# Mutating a minibinder against a bacterial methyltransferase

The target was a bacterial methylphosphotriester-DNA--protein-cysteine S-methyltransferase, possibly a single domain of it.

Target sequence: MIQNERIIDEYYKMLVEKNSKYEGIFFVGVKTTGIFCRPTCPAKKPKKENCEFFQTAKEATLASYRPCKRCQPVNYSPLS

Starting binder sequence: GRSKEEERREYRDAIANFFEQNFGSEIAKKLVAKIVKAKSKEEVKKILLEIVGGMISKKFADKYADVYFPMVEMIRKLQ

Predicted complex (target, then binder):
């Protein structure tokens, strides 16, 4: 889980912008729903204070987040 | 706040954790050791393709270098 506040600020900005350059770079866990998403998920963006940022889907899953059914982050192949 | 040492460790940990989760600890150690010394995005791409080129695309190497080279610069700045 990303701990650095400057990195968190950057990733939240990229989440709001739905910047596809960050696909496979981070996944966002939404504390209020218990769901994790890709940066480009079409769902409404959460408030920053409700976000945690993970570097892999596995990390998000181990932190007890479930994959979003809309963006299906576990089916993404980030290394390609 | 956090000290320069703590923030430098956070950037190094972000780089190391990403590689460890995607490639395992042995490959991650090799990548981190070289990438934290890189002086350009082009060097980061070269190191990635040299060590894990069979596991990644050139597009991924470009994307990683664009996102993570600023973190490498921050590690150097915070020394």
């Amino acid at each position: 889980m990303i701990q650095n506040e400057r990195i968190i600020d950057e990733y939240y900005k990229m989440l709001v912008e739905k910047n596809s350059k960050y696909e496979g770079i981070f996944f966002v866990g939404v504390k209020t729903t218990g769901i994790f998403c890709r940066p480009t998920c079409p769902a409404k963006k959460p408030k920053k204070e409700n976000c945690e940022f993970f570097q892999t889907a596995k990390e998000a899953t181990l932190a007890s987040y479930r994959p979003c059914k809309r963006c299906q982050p576990v089916n993404y192949s980030p290394l390609s | 706040g956090r000290s320069k040492e703590e923030e430098r460790r956070e950037y190094r940990d972000a780089i190391a954790n990403f590689f460890e989760q995607n490639f395992g600890s042995e490959i991650a150690k090799k990548l981190v050791a070289k990438i934290v010394k890189a002086k350009s995005k082009e060097e980061v791409k070269k190191i990635l393709l040299e060590i894990v080129g069979g596991m990644i695309s050139k597009k991924f190497a470009d994307k990683y270098a664009d996102v993570y080279f600023p973190m490498v610069e921050m590690i150097r700045k915070l020394q």

All structures and binding effects described here were predicted by computation, and none was measured in a laboratory.

## The middle of helix 1

Trial 1 paired Y11L with N17D. Following these mutations, the binder was predicted to bind more weakly than the starting design. Leucine kept the binder tyrosine's contacts with target N4 and I7 but lost its hydrogen bond to N4. Binder N17 had hydrogen-bonded to target Q55, which aspartate only grazed. Either loss could have mattered, and neither mutation was kept.

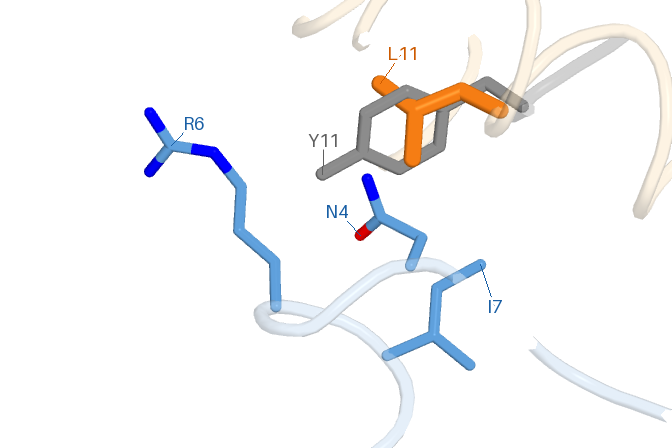
Y11L beside target N4, R6 and I7, with the old side chain gray, the new one orange and target residues blue. Only one of the repeated predictions is pictured each time, with dashes for its possible hydrogen bonds; the text follows the consensus of the predictions, so the two can differ.

Trial 2 introduced A14V, which was predicted to be affinity-enhancing. Valine preserved alanine's backbone hydrogen bond to target Q55 and added contacts with target I2 and I7. Its extra methyl groups probably covered this hydrophobic patch well enough to outweigh a lost salt bridge between binder D66 and target K21. The variant became the parent sequence, the best design so far and the basis for further mutation.

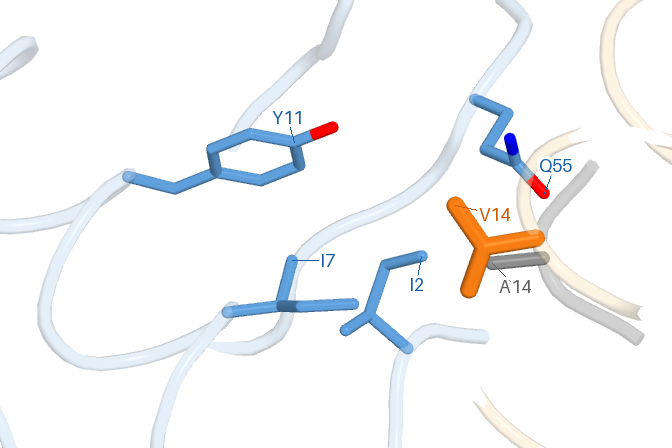
A14V among target I2, I7, Y11 and Q55.

## Helices 1 and 4 and their charged residues

Trial 3 tested K63V in helix 4. The variant's predicted binding underperformed that of the parent sequence. Valine still touched target K21 and I25, but lysine's hydrogen bonds to target Y76 and the backbone of target E23 disappeared. New contacts elsewhere apparently could not replace a long side chain with a polar tip.

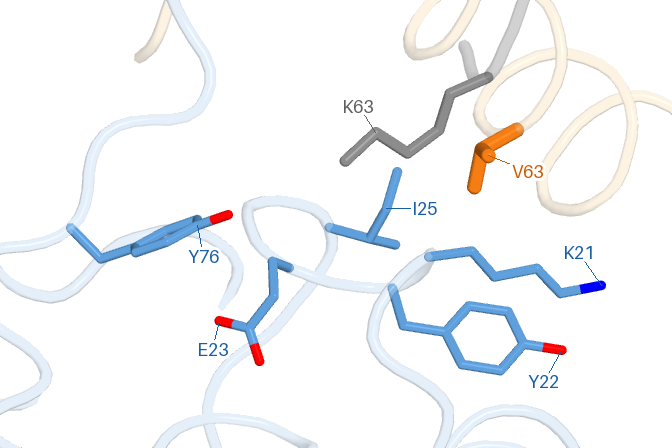
K63V with target K21, Y22, E23, I25 and Y76.

Trial 4 made E7D in helix 1. In this variant, the modelled interaction was greatly weakened. Binder E7 had formed a hydrogen bond with target N4 and a salt bridge with target R6, whereas aspartate scarcely reached R6. Aspartate has the same charge but is one methylene shorter, which suggested that reach mattered here.

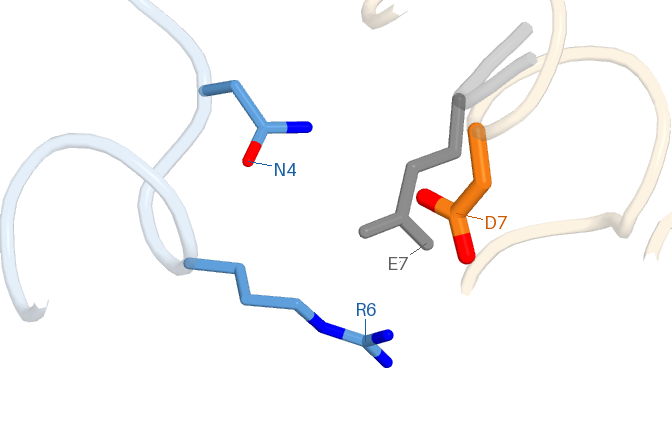
E7D beside target N4 and R6.

Trial 5 combined E10F and F60Y. With these mutations, the binder was expected to bind far more weakly. Binder E10 had hydrogen-bonded to target N4, and binder F60 had rested against target P78. The variant could not be placed reliably on the target, so its contacts offered no explanation, and neither mutation could be singled out.

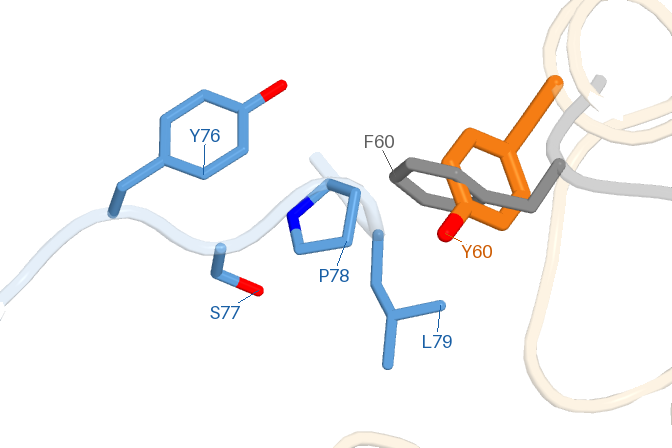
F60Y near target Y76, S77, P78 and L79.

Trial 6 placed A65G in helix 4, and the prediction classed it as strongly affinity-reducing. Binder A65 had made no consistent target contact, and the variant's position on the target was uncertain. Contacts did not explain the result, although glycine's flexibility may have destabilized a helix that carried several interface residues.

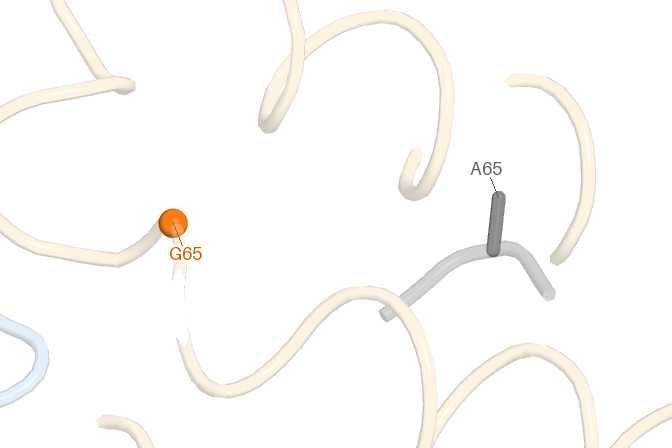
A65G overlaid on the earlier design's pose, with no target residue near enough to draw.

Trial 7 tested E10A. The variant's computed binding roughly paralleled that of the parent sequence, which was retained. Alanine still touched target N4 without glutamate's hydrogen bond, so that bond seemed dispensable. The salt bridge from binder E7 to target R6 also vanished, a sign that this pairing alone might not account for the value of E7.

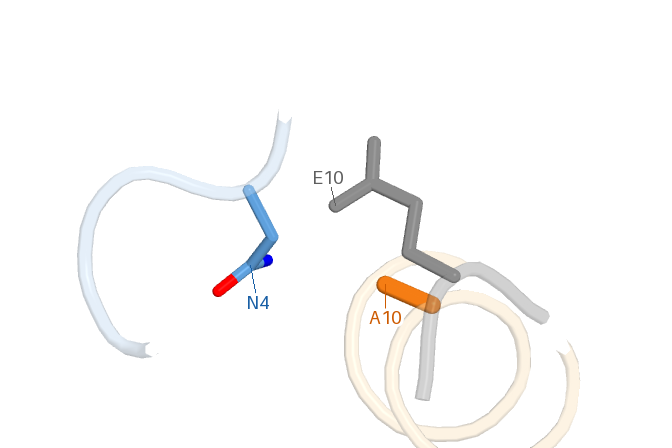
E10A next to target N4.

Trial 8 introduced E7N. In this variant, the predicted interaction was much weaker. Asparagine only brushed target N4 and reproduced neither glutamate's hydrogen bond to it nor the salt bridge to target R6. As with aspartate, a shorter polar side chain appeared unable to span the gap.

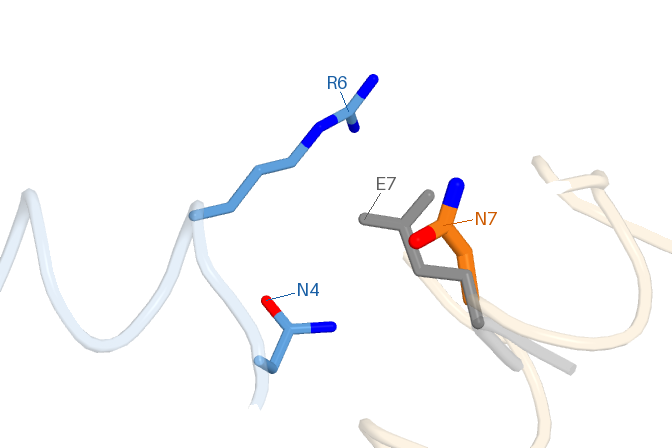
E7N beside target N4 and R6.

Trial 9 made E7A. Following this mutation, the binder was predicted to bind more weakly. Alanine gave up the bonds to target N4 and R6 and found no lasting contact of its own. The penalty was smaller than for E7D or E7N, perhaps because binder Y68 gained a hydrogen bond to target Q55. The parent sequence kept its glutamate.

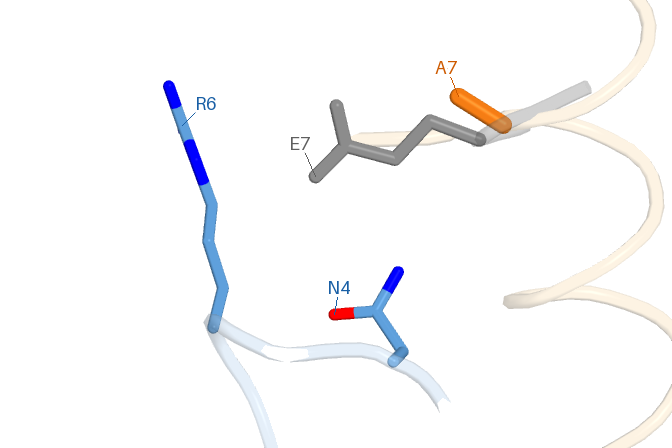
E7A with target N4 and R6.

## Helix 3 and the target's C-terminal tail

Trial 10 tested M55F, which was computed to be about affinity-neutral. Binder M55 had only skimmed target L79 and S80, and phenylalanine likewise made just a glancing contact with L79. The ring probably lay too far out to bury useful surface.

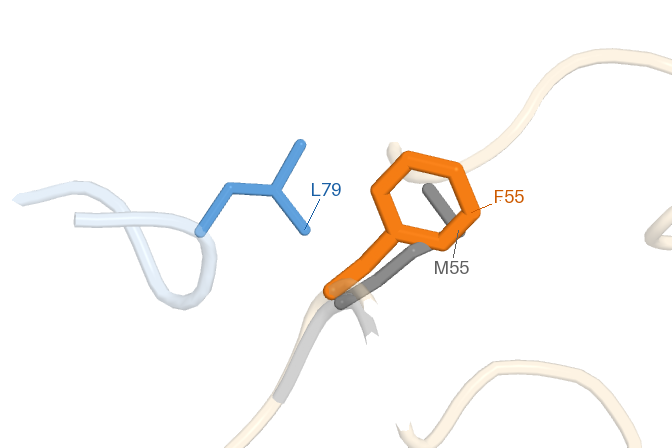
M55F near target L79.

Trial 11 tried M55L. This variant's predicted binding was also about level with the parent sequence. Like methionine, leucine hardly met target L79. Binder N22, I56 and S57 gained contacts with that residue, while contacts with target N4 and I25 were lost elsewhere. Position 55 seemed tolerant of these hydrophobic swaps, and neither was carried forward.

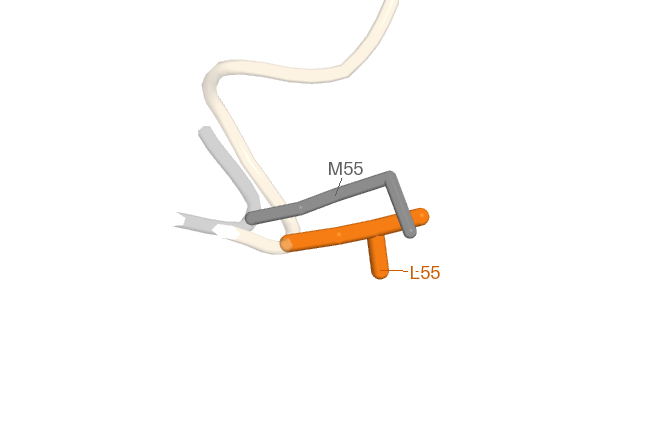
M55L, with no target residue close enough to be shown.

## Helix 1 opposite target Q55 and T56

Trial 12 introduced N17L. In this variant, the modelled interaction was weakened. Leucine still lay against target Q55 but lacked the amide with which asparagine had hydrogen-bonded to it. The same bond had disappeared in trial 1, so both results were consistent with a useful polar contact in those designs.

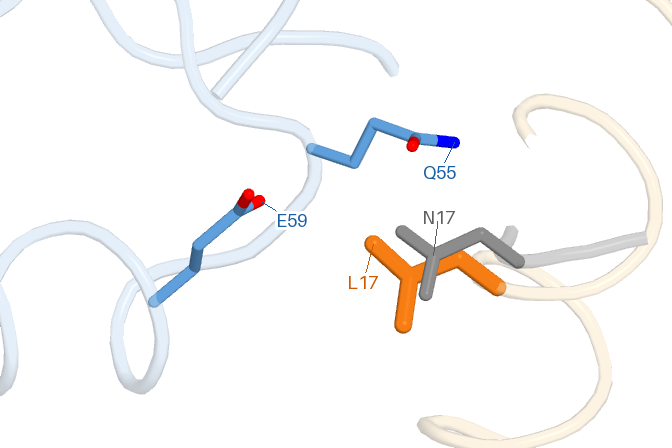
N17L beside target Q55 and E59.

Trial 13 made V14L, after which the binder was expected to bind more weakly. Leucine retained valine's contacts with target I2 and I7 and the backbone hydrogen bond to target Q55, and it also pressed against Q55. However, binder E10 and Y11 lost close contact with target N4, as did binder M71 with target I7. The larger side chain may have pushed its neighbours away, leaving valine a better fit than either alanine or leucine.

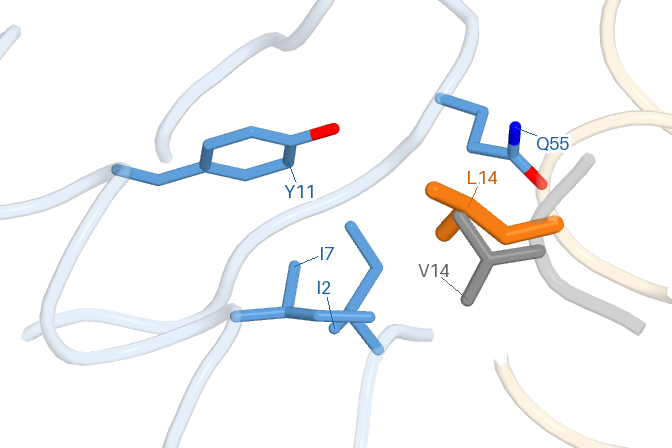
V14L among target I2, I7, Y11 and Q55.

Trial 14 tested Q21N. The variant's predicted binding outperformed that of the parent sequence. Both amides sat against target T56, so the local contacts did not explain the gain. Elsewhere, binder F60 met target L79 and binder D66 recovered its salt bridge with target K21, possibly because the shorter side chain let the binder settle differently. Q21N joined A14V in the parent sequence.

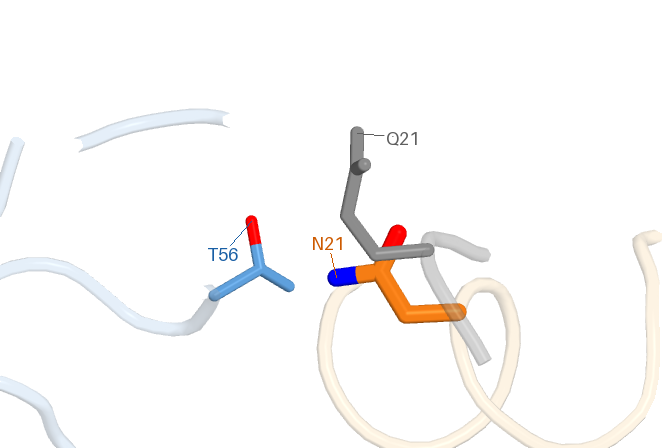
Q21N next to target T56.

## The target-facing side of helix 4

Trial 15 combined K63Y and D66T, a pair predicted to be strongly affinity-reducing. Tyrosine kept lysine's contact with target K21 but lost target I25 and the hydrogen bond to the backbone of target E23. Threonine gave up aspartate's salt bridge with target K21 and had no stable partner. Losing these polar links probably hurt, though the cost could not be divided between the mutations, and both were dropped.

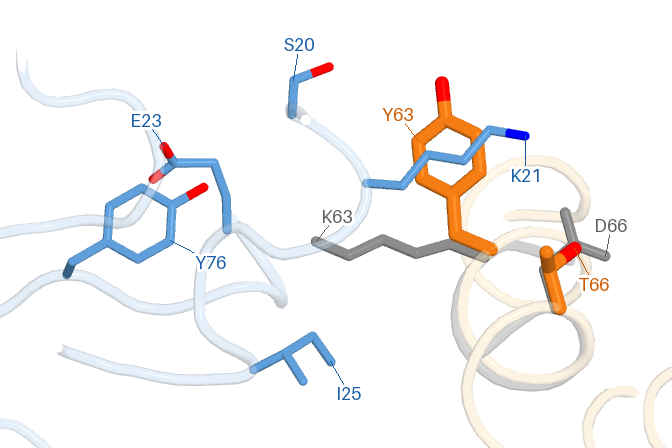
K63Y and D66T with target S20, K21, E23, I25 and Y76.

Trial 16 paired F60I with Y64F. In this variant, the predicted interaction was strengthened. Binder F60 had touched target P78 and L79, and isoleucine kept only L79. Binder Y64 had leaned on target I25, whereas phenylalanine met P78 and L79. Target P78 also gained a contact from binder F18 and a hydrogen bond to its backbone from binder K63. Together, the mutations may have made a snugger hydrophobic seat for the target's tail, and both were kept.

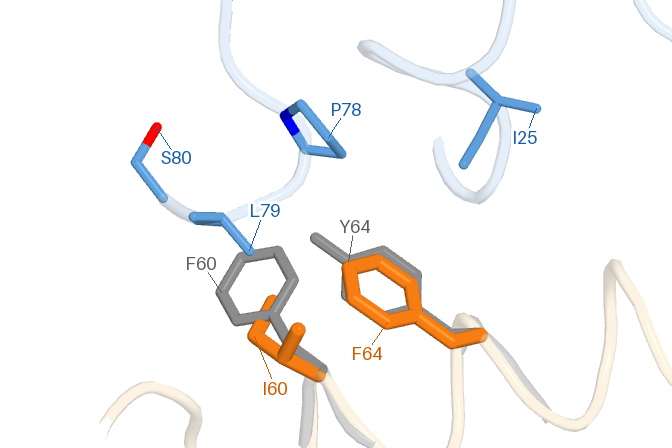
F60I and Y64F with target I25, P78, L79 and S80.

## The whole interface

The best design carried A14V, Q21N, F60I and Y64F, and its predicted binding was far better than that of the starting design.

Final binder sequence: GRSKEEERREYRDVIANFFENNFGSEIAKKLVAKIVKAKSKEEVKKILLEIVGGMISKKIADKFADVYFPMVEMIRKLQ

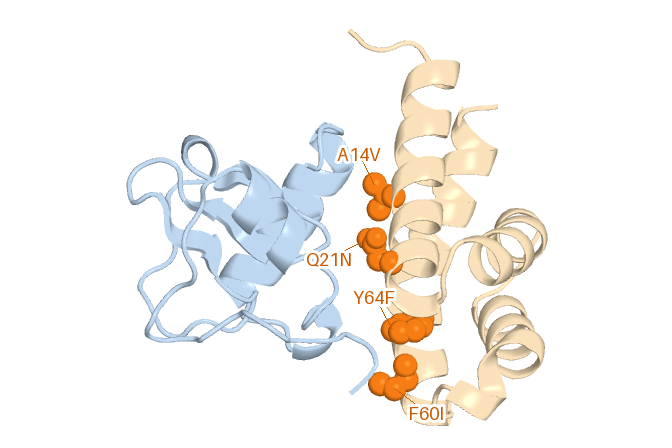
The final complex, with the target pale blue, the binder pale orange and side chains that differ from the start as orange spheres.

On binder helix 1, the predictions favored glutamate at position 7, long enough to reach target N4 and R6, and a compact valine at 14 against target I2 and I7. They preferred asparagine at 21, beside target T56, and at 17, although that residue's bond to target Q55 was not among the final contacts. Binder Y11 lay across target N4, R6 and I7.

On helix 4, they favored lysine at 63 for hydrogen bonding to the target backbone, accompanied by aspartate at 66 opposite target K21. Hydrophobic residues did much of the rest: binder I60 and F64, tested only together, joined F18 and F23 around target P78 and L79, while binder V67 and Y68 covered target I25.

The predictions tolerated alanine at binder position 10 and leucine or phenylalanine at 55. They argued against shortening binder E7, enlarging V14 to leucine, replacing N17 or K63 with nonpolar side chains, and putting glycine at position 65.